Designing a minibinder against a bacterial NifU N-terminal domain protein

The target is a bacterial protein containing a NifU N-terminal domain, associated with iron-sulfur cluster assembly in the NIF system.

Target sequence: MQKNEYAENTDSLQKPKNMYRMNDPDGSAYIKGLCGDSMEMYLVIQDDFVKETSFFTDGCTVSIACGATVTMLAKGKRVMDVLRLSPADVLAVLPDLPEGNVHCAILAIMTLHKALADYLLSRQA

The starting binder has 65 residues: MEEELLEEFFSIVLALLVAGKISKEEAIEIIENWKDFIENKPDSYEKYFDKEEVEKFLEYLEKLQ

Backbone model:
């Protein structure tokens, strides 16, 4: 019996290595979306760049895909460039995202922005 | 309900602007990227974001000193 189709279609997103709650982030956030799904984002910032990211969600595989996509897009970027990300950037990576699941991309991006704001607002000039 | 999500987004951008962490131009750019997303996507997104409220917030930002 072949099980490889699951790995081929979702192997990078089925169990993302960065799907965990980070203990000592520089910025973090939690949002519970309208569908009942939640998204958590955790960021390590070094020299104005996103050095490490993690996320956690109790949502479906689409929510996991969106969290993994958003954290992938953010990693290595300057903080200001991450703030320029929008749900359109997620959809560009996930072009087959069902219309009924677009709220997952919105939730992931909003949680990312909130985590960045947590970092930026907690720092002194 | 959808207004709560939109209000939270506006609050995040405004807090960053007031705290001096982003410029007025940067705040406008962030909101405009989201507006472009909403305008160019299926109508189901409107239950999450009211286009009229986004445009009102942009007008507010543009008038700030």
């Amino acid at each position: 019996m072949q099980k490889n189709e699951y790995a081929e279609n979702t192997d990078s997103l089925q169990k993302p290595k960065n799907m965990y709650r980070m203990n000592d982030p520089d910025g973090s956030a939690y949002i519970k979306g309208l569908c009942g799904d939640s998204m958590e984002m955790y960021l390590v910032i070094q020299d104005d760049f996103v050095k490490e990211t993690s996320f956690f969600t109790d949502g479906c595989t689409v929510s996991i895909a969106c969290g993994a996509t958003v954290t992938m897009l953010a990693k290595g970027k300057r903080v200001m460039d991450v703030l320029r990300l929008s749900p359109a950037d997620v959809l560009a990576v996930l072009p087959d995202l069902p219309e009924g699941n677009v709220h997952c991309a919105i939730l992931a991006i909003m949680t990312l922005h909130k985590a960045l704001a947590d970092y930026l607002l907690s720092r002194q000039a | 309900m959808e207004e709560e999500l939109l209000e939270e987004f506006f609050s995040i951008v405004l807090a960053l602007l007031v705290a001096g962490k982003i410029s007025k131009e940067e705040a406008i750019e962030i909101i405009e990227n989201w507006k472009d997303f909403i305008e160019n996507k299926p109508d189901s997104y409107e239950k999450y974001f009211d286009k009229e409220e986004v445009e009102k917030f942009l007008e507010y930002l543009e008038k700030l000193q």

The site is mostly helical. It offers nonpolar side chains such as the target's Met80, Leu83, Pro87, Ile106, Met110 and Leu121, interspersed with the charged Arg84, Glu99 and Lys114. All structures here are models, and computation, not experiment, decides whether a mutation strengthens binding, weakens it or leaves it alone. Mutations are always in the binder, and each mutant is built from and compared with the best design so far, the incumbent.

Mutant 1. What happens with serine in place of Ile12, tyrosine in place of Leu16 and tyrosine in place of Trp34? Ile12 rests against the target's Lys114, Leu16 against its Leu83, Ala117, Leu120 and Leu121, and Trp34 against its Pro87, Ile106, Ile109, Met110 and His113. Result: Predicted affinity holds steady, and the incumbent stays. Ser12 only grazes the target's Ala117, while Tyr16 keeps leucine's partners and adds a hydrogen bond to the Ala117 backbone. Tyr34 meets the target's Ser86, Pro87 and Met110. Gains and losses may cancel.

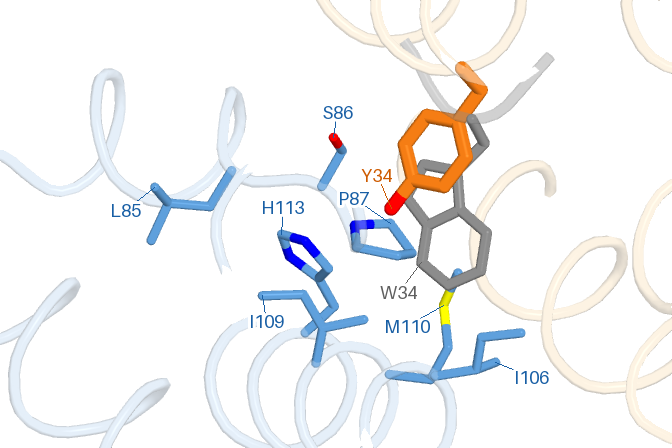
Tyrosine in place of Trp34 near the target's Pro87, Ile106 and Met110, with the old side chain gray, the new one orange and target residues blue. Throughout, dashed lines are the polar contacts of just the one model drawn; the text counts only contacts that most of the models share.

Mutant 2. What about glutamine in place of Leu16, in the first helix, where leucine fills the target's patch of Leu83, Ala117, Leu120 and Leu121? Result: The mutation is predicted to be harmless but no improvement. Of those partners, Gln16 retains only Ala117. Its length may provide enough cover despite the polar tip.

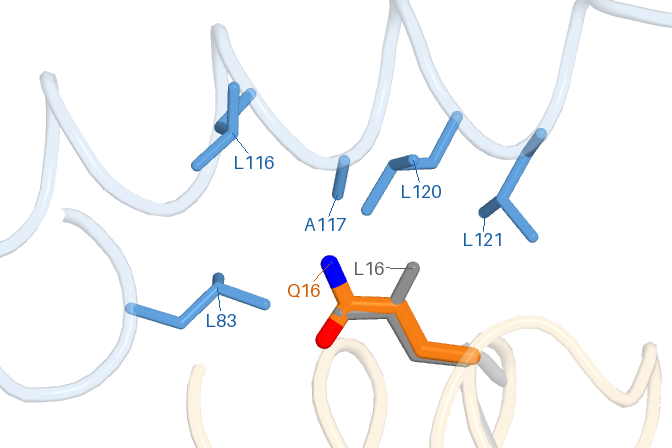
Glutamine in place of Leu16, with the target's Leu83, Ala117, Leu120 and Leu121.

Mutant 3. How does alanine in place of Leu16 fare against that same nonpolar patch? Result: The predicted loss is large, and the binder can no longer be placed reliably on the target. Since leucine, tyrosine and glutamine are all accommodated, the position probably needs more bulk than a methyl group supplies.

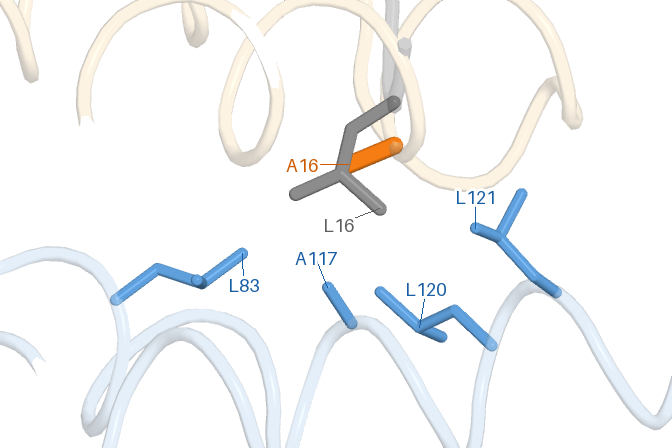
Alanine in place of Leu16, with the target's Leu83, Ala117, Leu120 and Leu121.

Mutant 4. Tyr48, in a binder loop, lies against the target's His103 and Ile106. What does phenylalanine in place of Tyr48 do? Result: The mutation is computed to be neutral and is not kept. Phe48 makes no consistent contact with the target, suggesting that the tyrosine contributes little here.

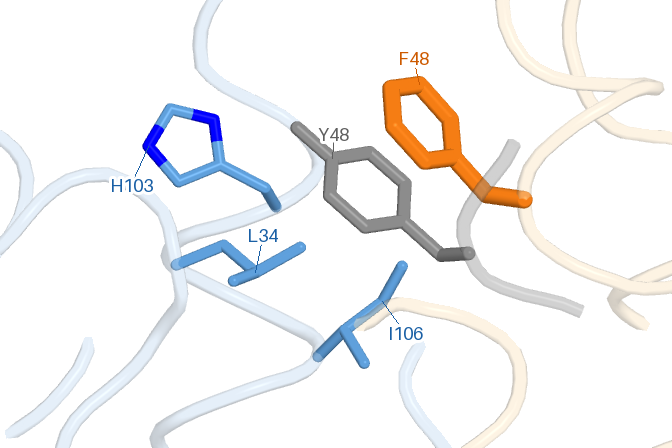
Phenylalanine in place of Tyr48, with the target's Leu34, His103 and Ile106.

Mutant 5. What follows from asparagine in place of Ile12, the first-helix residue leaning on the target's Lys114? Result: Predicted affinity increases, and this mutant becomes the incumbent. Asn12 lightly brushes the target's His113, Lys114 and Ala117. The binder's Phe9 gains contact with the target's His113 and Phe49 with its Met110, while Tyr48 leaves its His103. A small amide may suit these partly polar surroundings, though such light contacts do not fully explain the gain.

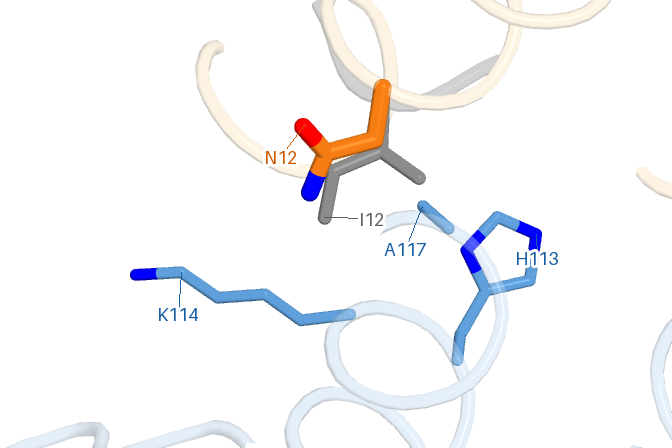
Asparagine in place of Ile12, with the target's His113, Lys114 and Ala117.

Mutant 6. The loop residue Lys41 now just skims the target's Leu91. What is the effect of histidine in place of Lys41? Result: Predicted binding is essentially unchanged, so lysine remains. The histidine ring does settle against Leu91, but this contact at the rim of the interface seems worth little.

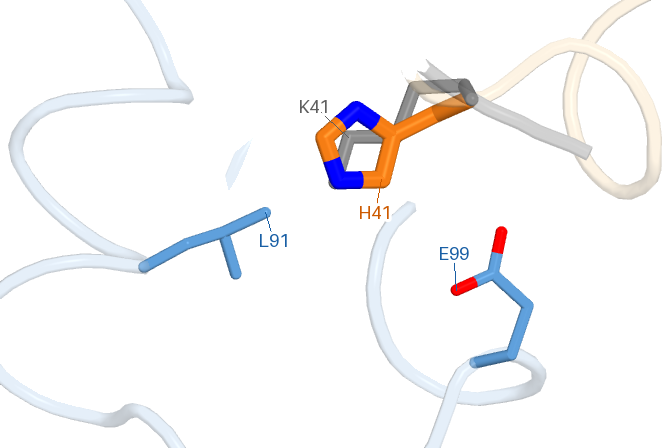
Histidine in place of Lys41, with the target's Leu91 and Glu99.

Mutant 7. What comes of serine in place of Met1, isoleucine in place of Phe9 and phenylalanine in place of Tyr48? Met1 has no regular partner, Phe9 touches the target's His113, and Tyr48 now touches its Leu34. Result: The combination is computed to be favorable, and all three mutations enter the incumbent. Ser1 grazes the target's Leu34, Ile9 meets its Met110, and Phe48 contacts its Leu34 and His103. The binder's Asn12 gains a hydrogen bond to the target's His113 backbone and Glu8 reaches its Met110, while a few contacts elsewhere lapse. The first helix may sit better, but no single mutation can be credited.

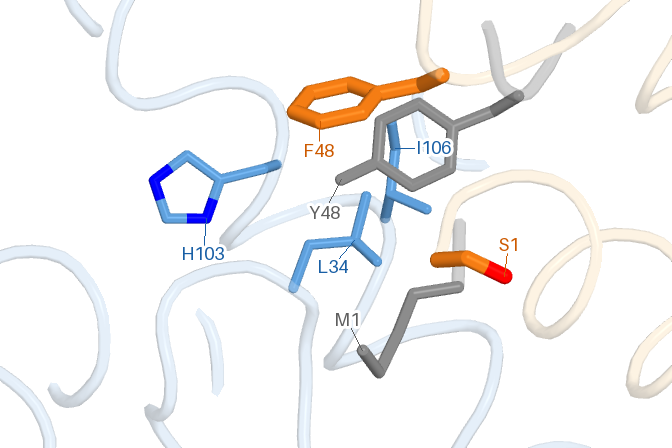
Phenylalanine in place of Tyr48 and serine in place of Met1, with the target's Leu34, His103 and Ile106.

Mutant 8. How does the binder respond to proline in place of Glu2, leucine in place of Phe10 and glutamine in place of Leu16? Glu2 skims the target's Leu34, Phe10 has no lasting target contact, and Leu16 covers the target's Ala117, Leu120 and Leu121. Result: This is a predicted loss, and the incumbent stands. Pro2 and Leu10 engage the target much as their predecessors do, while Gln16 keeps only Ala117. The binder's Asn12 and Lys21 lose their hydrogen bonds to the target backbone. Those losses may matter, but glutamine is tolerated in mutant 2, so it cannot simply be blamed.

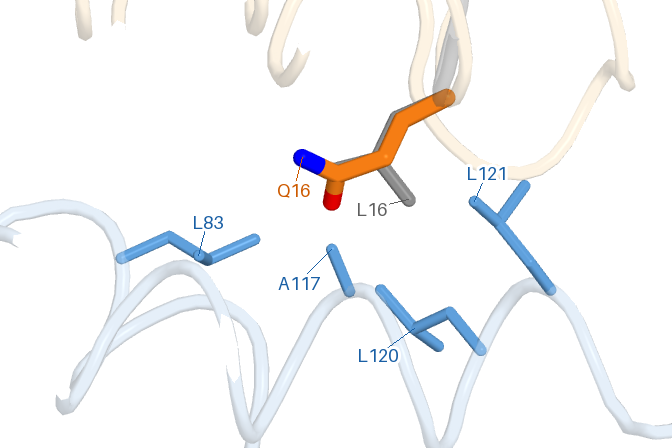
Glutamine in place of Leu16, with the target's Leu83, Ala117, Leu120 and Leu121.

Mutant 9. Lys41 and Lys47 in the loop and Lys51 in the third helix have no stable hold on the target. What happens with histidine in place of Lys41 and leucine in place of both Lys47 and Lys51? Result: There is no predicted gain or loss, and the lysines stay. His41 reaches the target's Leu91 and Leu47 its Ile106, while Leu51 finds no partner. The binder's Pro42 leaves the target's Glu99 and Phe48 leaves its Leu34, perhaps offsetting the new contacts.

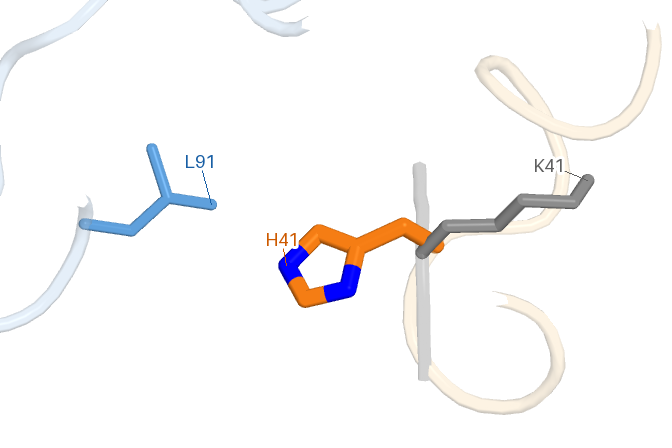
Histidine in place of Lys41, with the target's Leu91.

Mutant 10. What about glutamate in place of Ser11, glutamine in place of Leu16 and leucine in place of Lys47? Of the old residues, only Leu16 consistently engages the target, at Ala117, Leu120 and Leu121. Result: The set is predicted to be harmless, without displacing the incumbent. Glu11 stays free, Gln16 keeps the target's Ala117, and Leu47 meets its His103. The binder's Lys21 again loses its hydrogen bond, so that loss alone is unlikely to explain mutant 8.

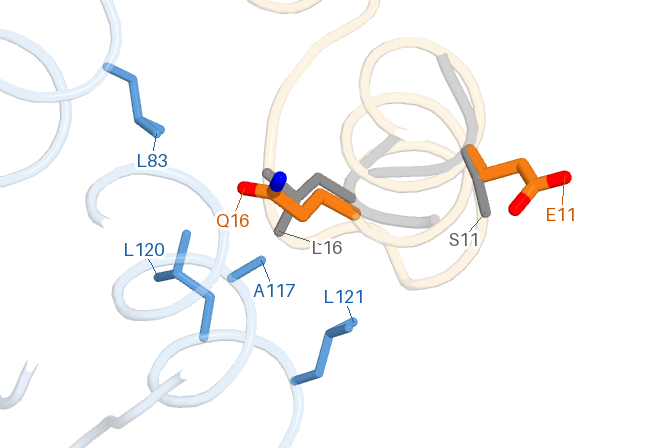
Glutamine in place of Leu16 and glutamate in place of Ser11, with the target's Leu83, Ala117, Leu120 and Leu121.

Mutant 11. What is the effect of aspartate in place of Glu2, isoleucine in place of Glu8 and isoleucine in place of Phe49? Glu2 brushes the target's Leu34, Glu8 touches its Met110 and forms a salt bridge with its Lys114, and Phe49 rests on its Ile106. Result: Predicted affinity stays level, and nothing is carried forward. Asp2 still brushes Leu34, and Ile49 only grazes Ile106. Ile8 lies against the target's Ile31 and Met110, so nonpolar packing may compensate for the missing salt bridge.

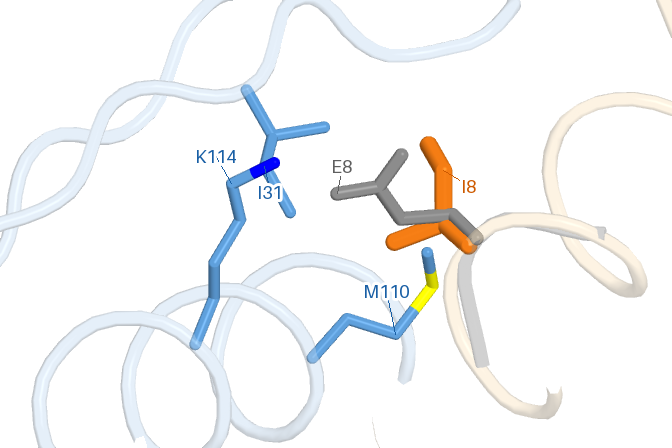
Isoleucine in place of Glu8, with the target's Ile31, Met110 and Lys114.

Mutant 12. Glu32, in the second helix, has no regular target partner. What does asparagine in place of Glu32 do? Result: The mutation is computed to be neutral and is set aside. Asn32 is equally uninvolved, which probably explains why losing the charge matters so little.

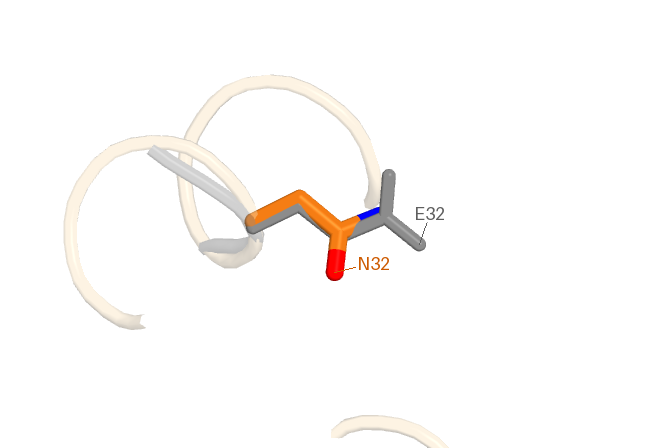
Asparagine in place of Glu32, with no target residue near enough to draw.

Mutant 13. How does histidine in place of Lys41 fare alone in the present incumbent, where the lysine has no lasting target contact? Result: Predicted affinity neither rises nor falls appreciably, and lysine stays. His41 again meets the target's Leu91, apparently to little effect.

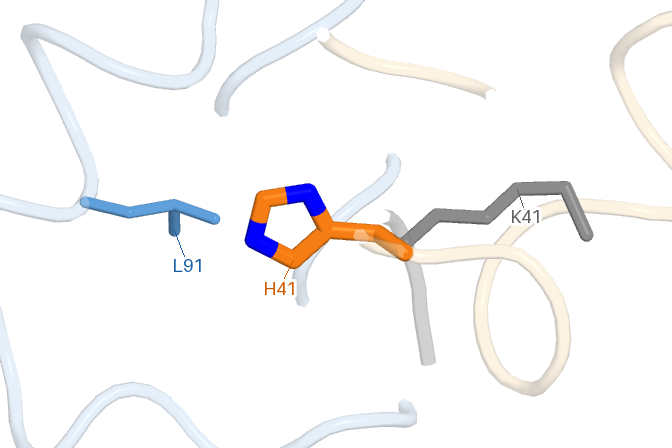
Histidine in place of Lys41, with the target's Leu91.

Mutant 14. What does proline in place of Glu2 do by itself, where glutamate skims the target's Leu34? Result: It is predicted to be harmless, though not adopted. Pro2 sits more fully against Leu34, and the binder's Phe48 gains the target's Ile106. Proline is often tolerated at the start of a helix, where it interrupts no backbone hydrogen bond.

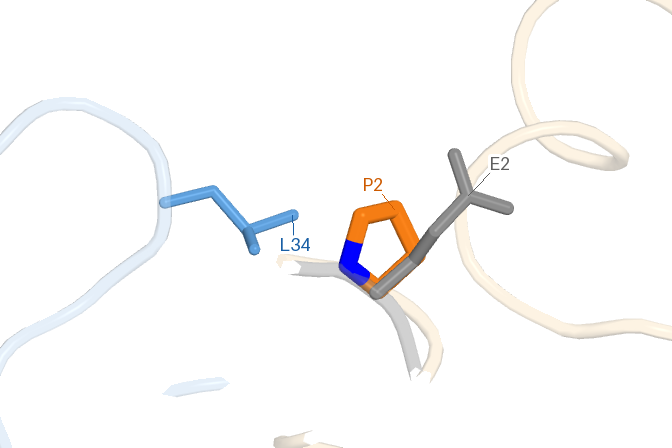
Proline in place of Glu2, with the target's Leu34.

Mutant 15. Leu17, in the first helix, makes no consistent target contact. What follows from phenylalanine in place of Leu17? Result: Predicted binding is much as before, and the incumbent holds. Phe17 also finds no partner, so its extra bulk presumably adds nothing to the interface.

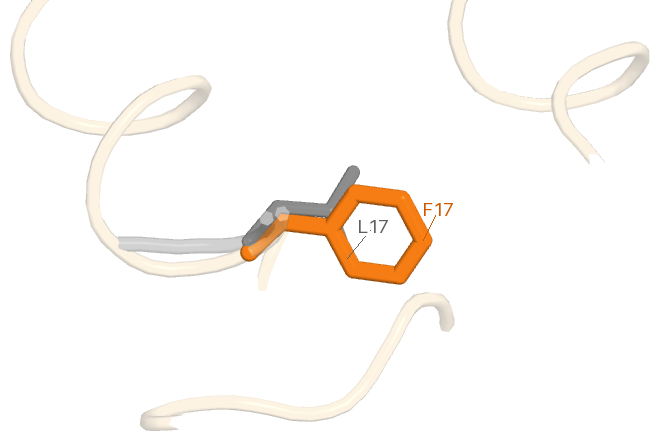
Phenylalanine in place of Leu17, with no target residue near enough to draw.

Mutant 16. What happens with tyrosine in place of Leu5, arginine in place of Ile9 and tyrosine in place of Asn33? Leu5 touches the target's Leu34 and Met110, Ile9 touches its Met110, and Asn33 hydrogen-bonds to its Arg84 backbone. Result: Predicted affinity decreases sharply, leaving no trustworthy model of the complex, and the mutant is dropped. Crowding or buried charge near the target's Met110 could be responsible, as could the loss of the Asn33 side chain. These effects cannot be separated.

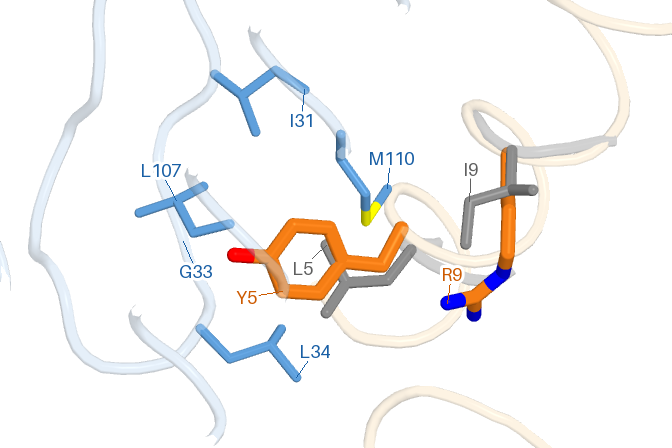
Tyrosine in place of Leu5 and arginine in place of Ile9, with the target's Ile31, Leu34, Leu107 and Met110.

Mutant 17. Ile9 lies against the target's Met110. What does phenylalanine in place of Ile9, restoring the original residue, do? Result: The reversal is computed to be neutral, so isoleucine stays. Phe9 contacts the target's Met110 and His113, while the binder's Asn12 loses its hydrogen bond. Either nonpolar side chain seems adequate, and that bond appears dispensable.

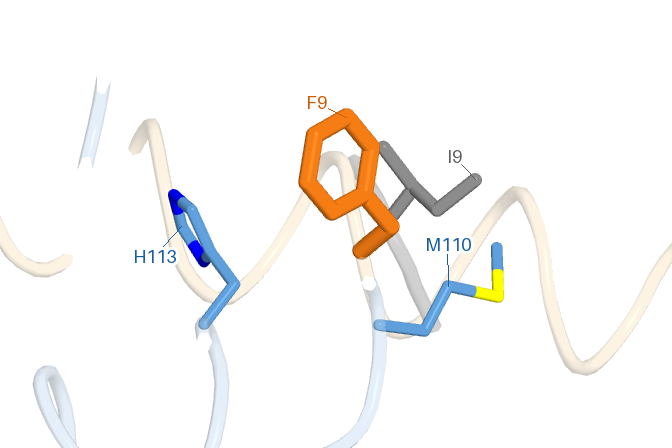
Phenylalanine in place of Ile9, with the target's Met110 and His113.

Mutant 18. What comes of aspartate in place of Glu8, glutamine in place of Asn12 and aspartate in place of Ala15? Glu8 engages the target's Met110 and Lys114, Asn12 bonds to its His113 backbone, and Ala15 grazes its Leu121. Result: Predicted affinity is preserved, and the incumbent is retained. Asp8 loses the salt bridge and only brushes Met110, Gln12 rests against the target's His113 and Ala117, and Asp15 still grazes Leu121. New hydrogen bonds from the binder's Tyr45 to the backbone of the target's Val102 and His103 may compensate.

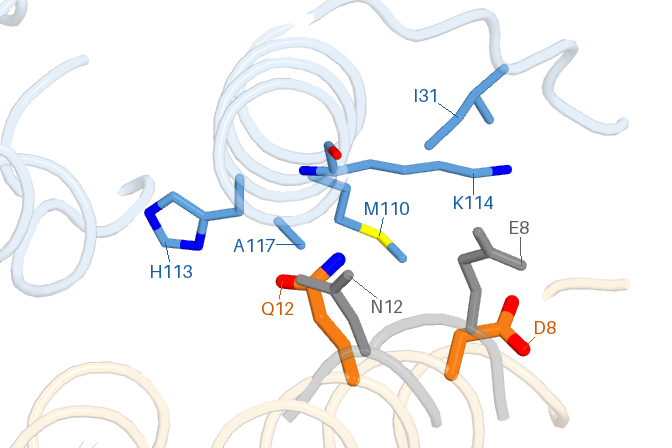
Glutamine in place of Asn12 and aspartate in place of Glu8, with the target's Met110, His113, Lys114 and Ala117.

Mutant 19. Phe48 touches the target's Leu34 and His103. How does tyrosine in place of Phe48 compare? Result: There is no clear predicted difference, and phenylalanine remains. Tyr48 keeps Leu34, while the binder's Tyr45 takes up contact with His103. Since neither reversal matters alone, the gain in mutant 7 may come from Ser1 or from the combination.

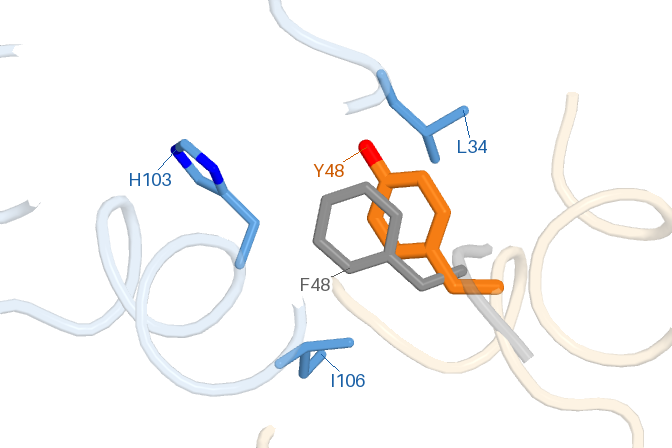
Tyrosine in place of Phe48, with the target's Leu34, His103 and Ile106.

The best design overall is mutant 7, with serine in place of Met1, isoleucine in place of Phe9, asparagine in place of Ile12 and phenylalanine in place of Tyr48. Its predicted gain over the start is large, and its interface is modelled with confidence.

Final sequence: SEEELLEEIFSNVLALLVAGKISKEEAIEIIENWKDFIENKPDSYEKFFDKEEVEKFLEYLEKLQ

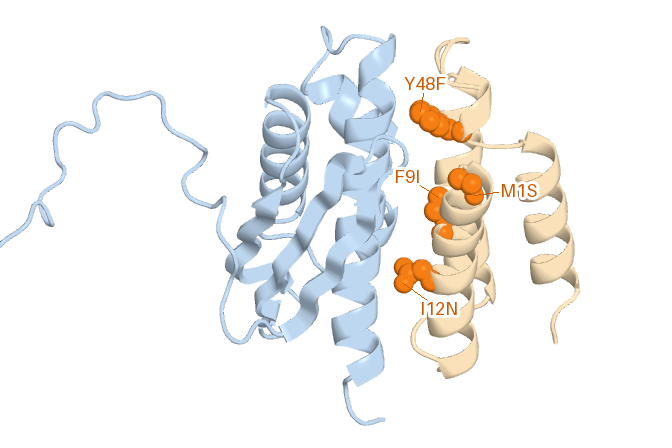
The final complex, with the target pale blue, the binder pale orange and side chains that differ from the start as orange spheres.

What does this target want from a binder? Along the first helix, the predictions favor nonpolar residues at positions 5 and 9 against the target's Met110, and a substantial side chain such as leucine at 16 against its Ala117, Leu120 and Leu121. Asparagine at 12, beside the target's His113, is the one mutation predicted to be helpful on its own.

In the second helix, the models place Ile30 on the target's Met80 and Leu83, and the aromatic Trp34 and Phe37 across its Pro87 and Ile106. The binder's Glu29 and Asn33 engage the target's Arg84, and in the following loop Ser44 bonds to its Glu99. Most of these positions are never varied, so their importance is inferred from contacts. Either phenylalanine or tyrosine serves at 48.

The predictions argue most strongly against alanine at 16 and against combining tyrosine at 5, arginine at 9 and tyrosine at 33, and they also disfavor the trio of Pro2, Leu10 and Gln16. Extra contacts at the rim, as at positions 2, 41 and 47, bring no predicted gain.